# Fitting a minibinder to a DUF600 protein

A helical tyrosine, the only tyrosine in the site, is the landmark of this target, a DUF600 domain-containing protein from Bacilli. The site also takes in a beta strand and a helix that mixes basic and nonpolar side chains.

The target sequence: MTKIFEDEFMEVQSDMVSLCLEYIESKADNIYIYASNENNSLTFNVFFEIKGQIATTNEVNKILSSLNMKVDDSIERRRAILKIGVQDLQKIISICTKYNQPVPTEMKLVYNVNSNSLDAHYQYENIYSNTDKASYDIFSEWMQQIKNK

The starting 92-residue minibinder: RLRVFRYSDDRGLIVIVSVQPNDDDDDALDVRVRVILNGNVLVNRRIIIPGDEQIILIRLPDLGIDVYVFIFRLDDDGRIVVFIEVDYDDDQ

Folding the sequences together gives this model.
Amino acid sequence: MTKIFEDEFMEVQSDMVSLCLEYIESKADNIYIYASNENNSLTFNVFFEIKGQIATTNEVNKILSSLNMKVDDSIERRRAILKIGVQDLQKIISICTKYNQPVPTEMKLVYNVNSNSLDAHYQYENIYSNTDKASYDIFSEWMQQIKNK
Amino acid sequence: RLRVFRYSDDRGLIVIVSVQPNDDDDDALDVRVRVILNGNVLVNRRIIIPGDEQIILIRLPDLGIDVYVFIFRLDDDGRIVVFIEVDYDDDQ
């Protein structure tokens, strides 16, 4: 049975979401995942929306504590999720290459926890490497846009 | 101010990560990653990081080497901690 490109791609994308959902123990309303691949430099990061407030992995307990909730935000756990996330991005690249499909330079995933719905946006041209910005500048700009809406 | 983090192993790989505040943005970090194999500089990249935690995976696919650089800001005093991990393709 032939496994099609879209099935393999969506499976890894789902793994990225599940990774972040497990970190936050489903206690967020939205999960925002950023993955970047330019010039053999890969990055992965995430921020969460919890009751209208935006927090990164090391900030979530500041919000959750006001809700009488907590997650394990140890540096070891945060290191593990970043590593697994970037390894998932490596799998995306491998899948795209395997099926002779364009390889994304940028993935922006927005997962709504309550509706179990995912919006995914992809870029295929370099975003930052031909500019004076880093990939993290792009992530930070995105997070600020969400905070301001 | 300038902080330097180093990895080395018995296969001749050296990874050096230098971190300092960015002159233009006090919240940003100016990071340089150098990857050296048997005295040969394979990577010398400058990266600007706007102050939050990050991972950078630098791939050297022709050599089967993946270099992971993790950059964390400690909550208790704001110090920067860098972890360096290296994975080799075991087919070699």

All structures and binding effects here come from computation, not measurement. Each variant is built on the best design so far, the incumbent, and compared with it. Mutations always refer to binder residues.

## The strand edge and the neighboring sheet

Binder Q54 sits on strand 5, which pairs with the target's strand, and rests against the landmark tyrosine, target Y136. Were the binder to carry Q54E, how would it fare? Likely on par with the starting design, which remains the incumbent. The glutamate finds no lasting partner, and the binder adopts a different pose, so the tie is hard to interpret in terms of a single contact.

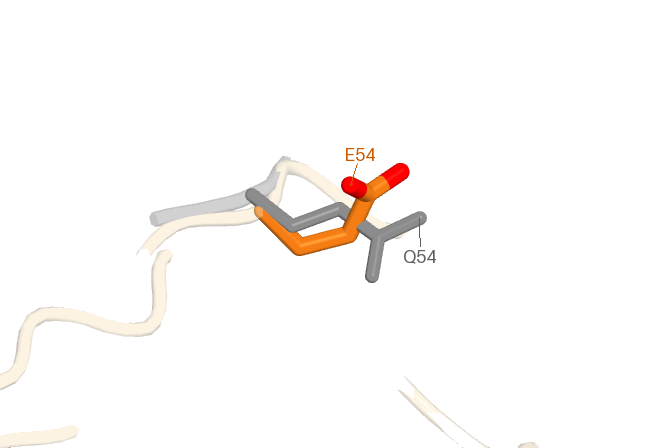
The Q54E site, with the old binder laid onto the new pose; in close-ups the old side chain is gray, the new one orange, and target residues, when near enough to draw, blue. Only one of the repeated predictions is pictured each time, with dashes for its possible hydrogen bonds; the text counts only contacts that most of the models share.

On strand 7, binder E85 forms salt bridges with target R79 and K83. In which direction, if any, does E85Y move binding? Downward, by prediction. The tyrosine lies against target K83, but the salt bridges are gone. A neutral ring is probably a poor substitute for a carboxylate beside this basic patch.

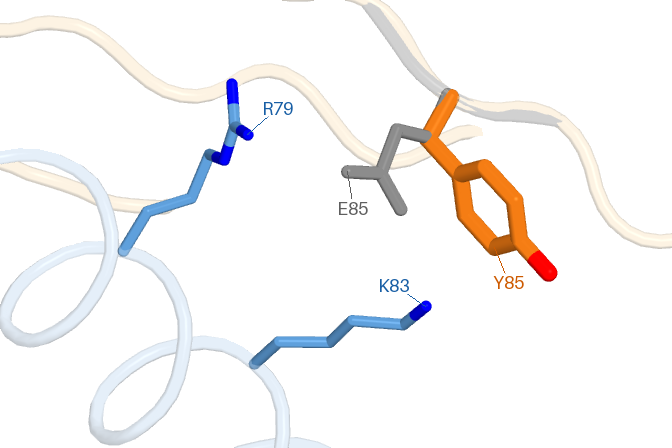
E85Y beside target R79 and K83.

Consider I49F, on strand 4, where the isoleucine contacts target Y136. Does it raise, lower or preserve binding? It raises predicted binding, and I49F enters the incumbent. The phenylalanine has no consistent contact with the target in this variant, so the contacts leave the gain unexplained.

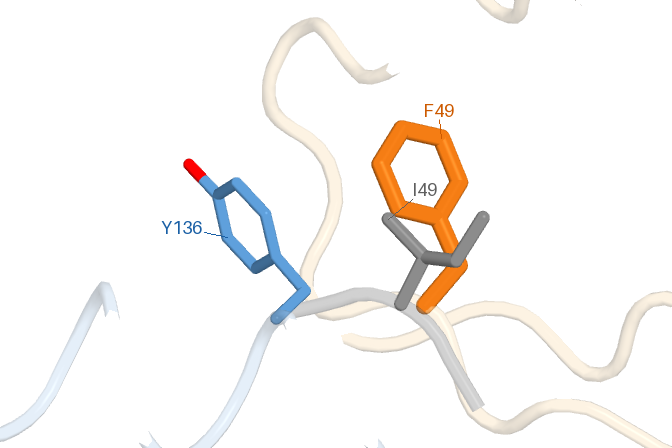
I49F with target Y136.

Binder I55, on strand 5, nestles against target L82, K83 and V86, while binder V81, on strand 7, grazes target I75. True or false: with I55Y/V81R, the binder no longer binds as well as the incumbent? True, it is predicted to bind less well.

The new tyrosine keeps target L82 and K83 but trades V86 for R79, and the arginine finds no regular partner. Binder I56 gains contact with target T43, while binder Y68 loses target V86 and its hydrogen bond to Q87, and binder F70 loses target K83. The bulky ring may disturb its neighbors, though either mutation could be responsible.

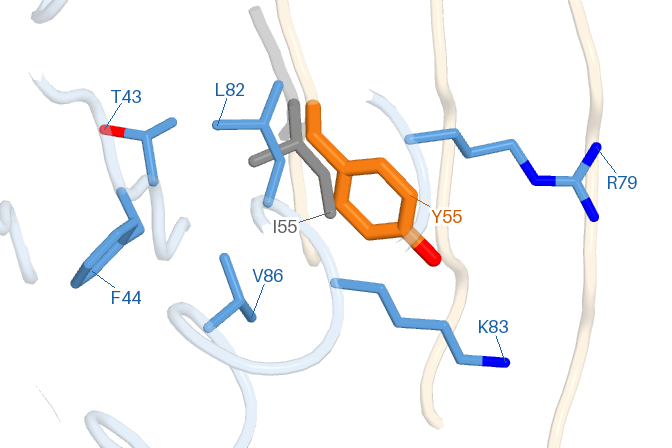
I55Y among target F44, R79, L82, K83 and V86.

Binder L57, also on strand 5, makes a backbone-to-backbone hydrogen bond with target L42 and fits its side chain against target L42, V86 and Q90. Binder Q54 still touches target Y136. Does Q54I/L57G make the binder bind better? No, computed binding is far worse.

Neither new residue holds on to the target. Binder R59 also loses its packing against target N40, and binder Y68 its hydrogen bond to target Q87. Glycine removes a nonpolar side chain and tends to loosen a strand, making L57G a plausible cause, although this variant does not isolate it.

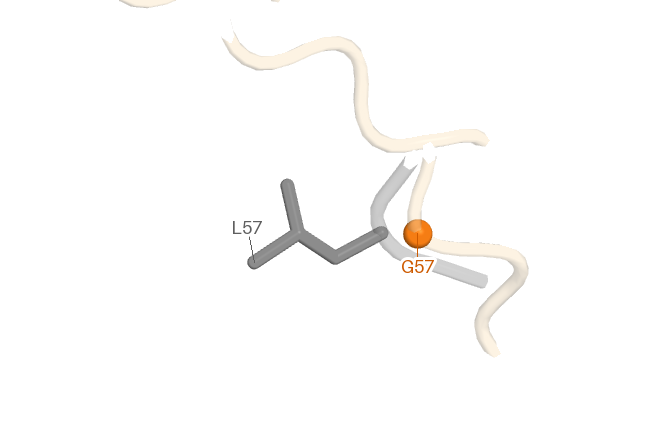
The L57G site, with the old binder laid onto the new pose.

## The helix-facing surface and its rim

Binder F83, on strand 7, lies against target I75 and R79. Is F83R deleterious to binding? No, it is predicted to be neutral, and the incumbent keeps its phenylalanine. The arginine forms a salt bridge with target E76, and binder D75 gains one with target R78. However, the arginine also sits against the like-charged target R79 and gives up I75, so gains and costs may cancel.

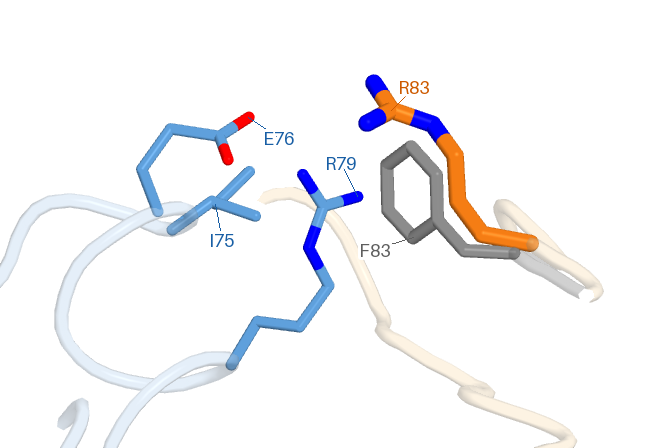
F83R near target I75, E76 and R79.

Farther along strand 7, binder D87 only brushes target Q87. How would a binder carrying D87S fare against the incumbent? Likely worse. The serine makes no lasting contact, and binder I55 loses touch with target K83. Removing a negative charge near the basic helix may weaken an attraction that needs no direct contact.

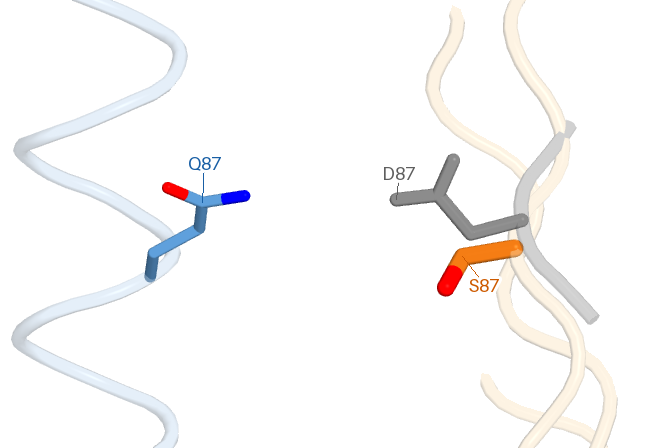
D87S with target Q87.

Binder I55 lies against target L82, K83 and V86. For I55K, which way does binding move, if at all? Steeply downward, in the prediction. No reliable pose emerges, so there are no new contacts to read. A reasonable inference is that lysine brings charge into a largely nonpolar patch, beside the already positive target K83.

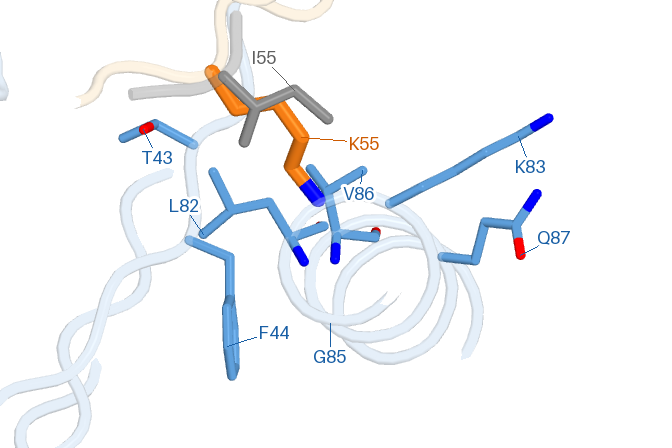
I55K, laid onto the earlier design's pose, among target F44, L82, K83 and V86.

Consider I48K, on strand 4, where the isoleucine just reaches target A134 and D137. Does it raise, lower or preserve binding? It preserves predicted binding, and the incumbent stands. The lysine skims the same residues without forming a salt bridge to target D137, which suggests that this position is too peripheral for the swap to matter.

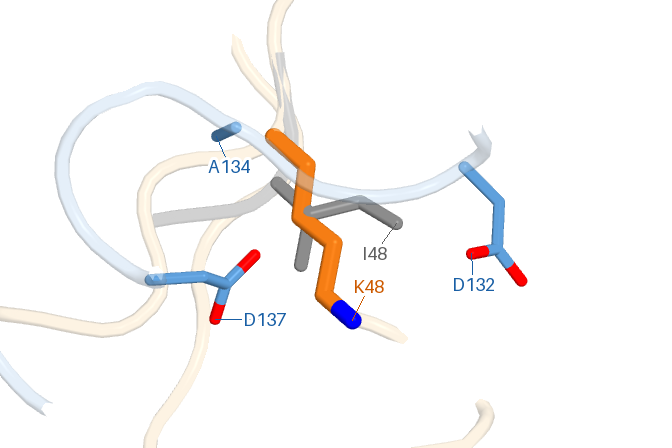
I48K near target D132, A134 and D137.

Take binder I55 again, with its contacts to target L82, K83 and V86. True or false: with I55L, the binder binds less well than the incumbent? False; modelled binding is about the same, and isoleucine stays. Leucine reaches the same target residues, although binder Y68 loses contact with target V86. Alongside the tyrosine and lysine variants, this suggests that the position suits a medium-sized aliphatic side chain, with some freedom in branching.

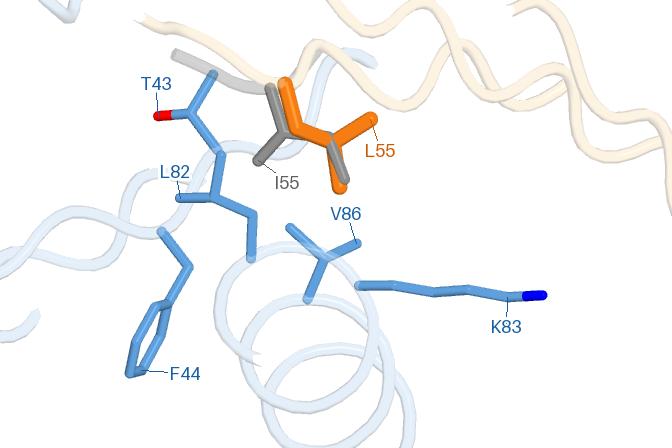
I55L among target F44, L82, K83 and V86.

On strand 7, the binder's own R79 has no regular target contact, and binder D87 lightly touches target Q87. Does R79D/D87E make the binder bind better? Yes, predicted binding rises sharply, and both mutations join I49F in the incumbent.

Binder E87 now forms a salt bridge with target K83, plausibly because glutamate reaches farther than aspartate. Binder D79 has no steady partner, but the charge reversal may make the sheet more attractive to the basic helix. Since the mutations arrive together, neither can take the credit alone.

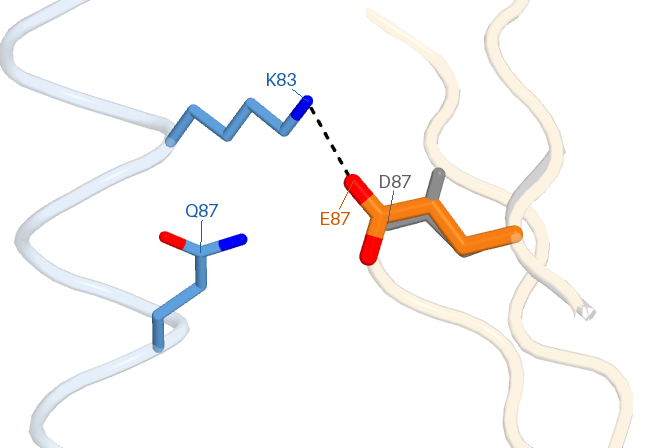
D87E with target K83 and Q87.

## The pairing strand and the loop before it

In the incumbent, binder E53 on strand 5 hydrogen-bonds to target T57 and forms a salt bridge with target R78. Binder L57 pairs with the backbone of target L42 and contacts L42, V86 and Q90. Is E53W/L57F deleterious? Yes, severely so in the prediction.

The tryptophan hydrogen-bonds to target N45 and touches T56, L82 and Y136, but the salt bridge is lost. The phenylalanine retains only target V86, without the backbone pairing. Binder Q54 leaves target Y136, and binder D52 loses both its hydrogen bond to target N58 and its closeness to the like-charged E59. The large rings may push the strand out of place, though their separate effects are unknown.

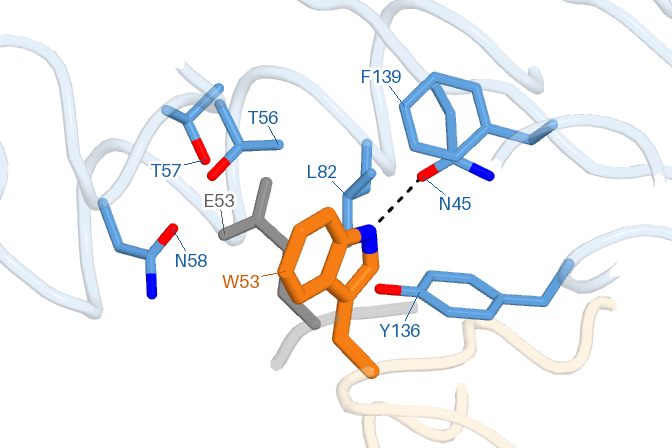
E53W among target N45, T56, T57, L82 and Y136.

Binder L57 thus remains against target L42, V86 and Q90. Were the binder to carry L57I alone, how would it fare? Likely far worse than the incumbent. Isoleucine keeps those partners and the backbone hydrogen bond, and only the packing of binder Y68 against target Q87 disappears. The contacts hardly explain so large a drop. Branching next to the backbone may fit poorly in a space that suits leucine.

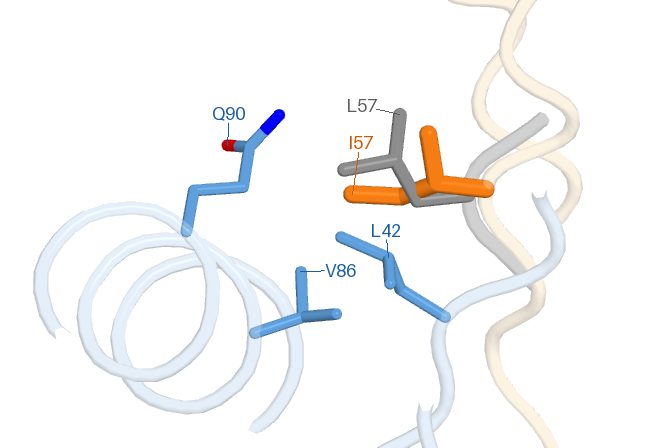
L57I with target L42, V86 and Q90.

Binder Q54 leans on target Y136. For Q54H, what is the direction of any change in binding? No clear change is predicted, so glutamine stays. Histidine keeps target Y136 and adds T43, while binder I55 loses target K83. Together with Q54E, this suggests that the position tolerates different polar side chains.

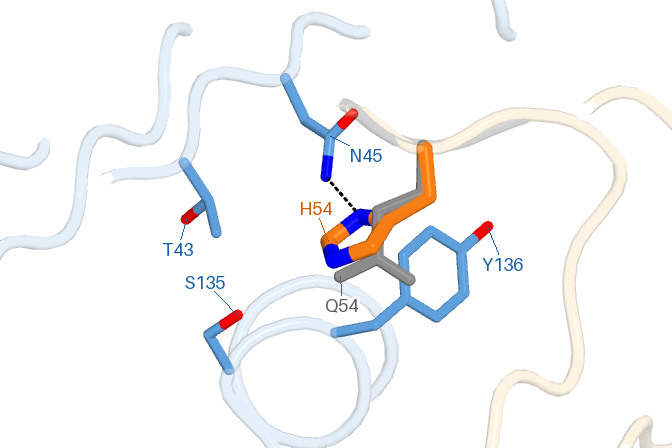
Q54H near target T43, N45, S135 and Y136.

Consider P50S, in the loop before strand 5, where the proline rests on target Y136. Does it raise, lower or preserve binding? It raises computed binding, and P50S is carried forward. Serine only grazes target Y136 and D137, so added contact does not account for the gain. Releasing proline's backbone constraint may let the loop settle more comfortably.

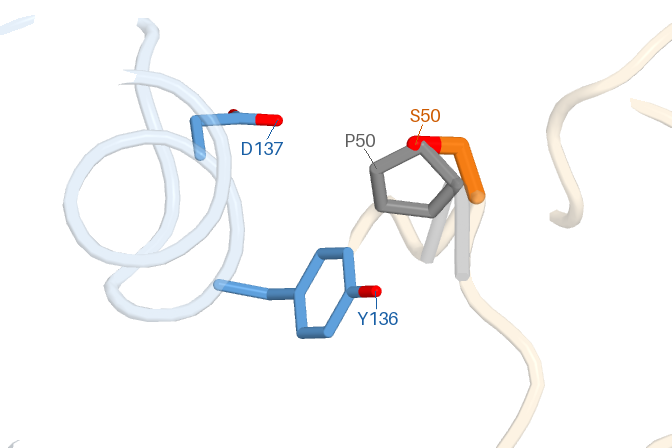
P50S beside target Y136 and D137.

Binder I56, on strand 5, makes only glancing contact with target L42 and T43. True or false: with I56D, the binder no longer binds as well as the incumbent? True, it is expected to bind far less well.

The aspartate hydrogen-bonds to target S41, and backbone hydrogen bonds appear from binder E53 to target N45 and from binder I55 to target T43. Meanwhile, binder F49 loses the contact it has with target Y136 in the incumbent, binder D52 loses its hydrogen bond to target N58, and binder E53 stops packing against target T57. Aspartate is a poor strand former and costly to shield from water, which may outweigh the added hydrogen bonds.

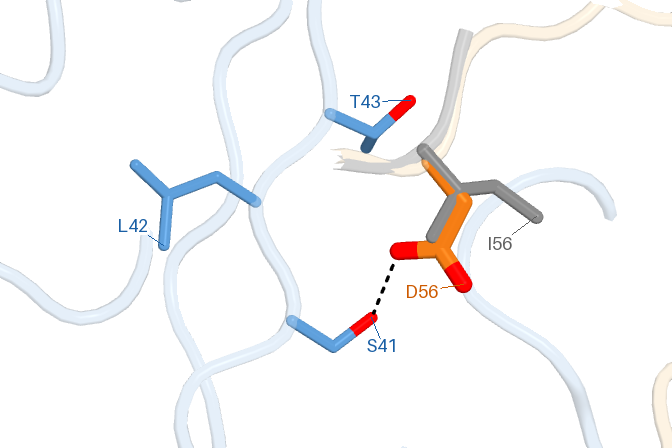
I56D with target S41, L42 and T43.

## The whole interface

The best design overall carries I49F/P50S/R79D/D87E. It is predicted to bind far better than the starting design, and its interface is modelled with confidence.

Its sequence: RLRVFRYSDDRGLIVIVSVQPNDDDDDALDVRVRVILNGNVLVNRRIIFSGDEQIILIRLPDLGIDVYVFIFRLDDDGDIVVFIEVEYDDDQ

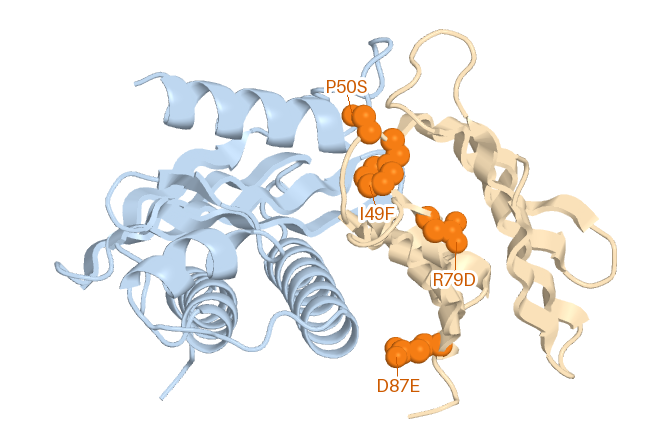
The final complex, with the target pale blue, the binder pale orange and the side chains that differ from the start as orange spheres.

The predictions favor a binder that pairs its strand 5 with the target's backbone, through binder L57 to target L42 and binder R59 to target N40. Binder position 57 does best with leucine, for which even isoleucine is no substitute. Position 55 accepts isoleucine or leucine against target L82, K83 and V86, and position 56 fares much better with isoleucine than with aspartate. Binder Y68, F70 and F72 cover the target helix with aromatic rings, although no variant tests them.

Around that core, the predictions favor acidic side chains facing the basic helix: binder E53 meets target R78, binder E85 meets target R79 and K83, and binder E87 meets target K83. Near target Y136, they favor phenylalanine at binder position 49 and serine at 50, with some latitude at 48 and 54. They argue against charge at binder positions 55 and 56, against replacing L57, and against removing the acids at 85 and 87. Large rings at 53, 55 or 57 also look unfavorable, though that evidence comes only from paired mutations.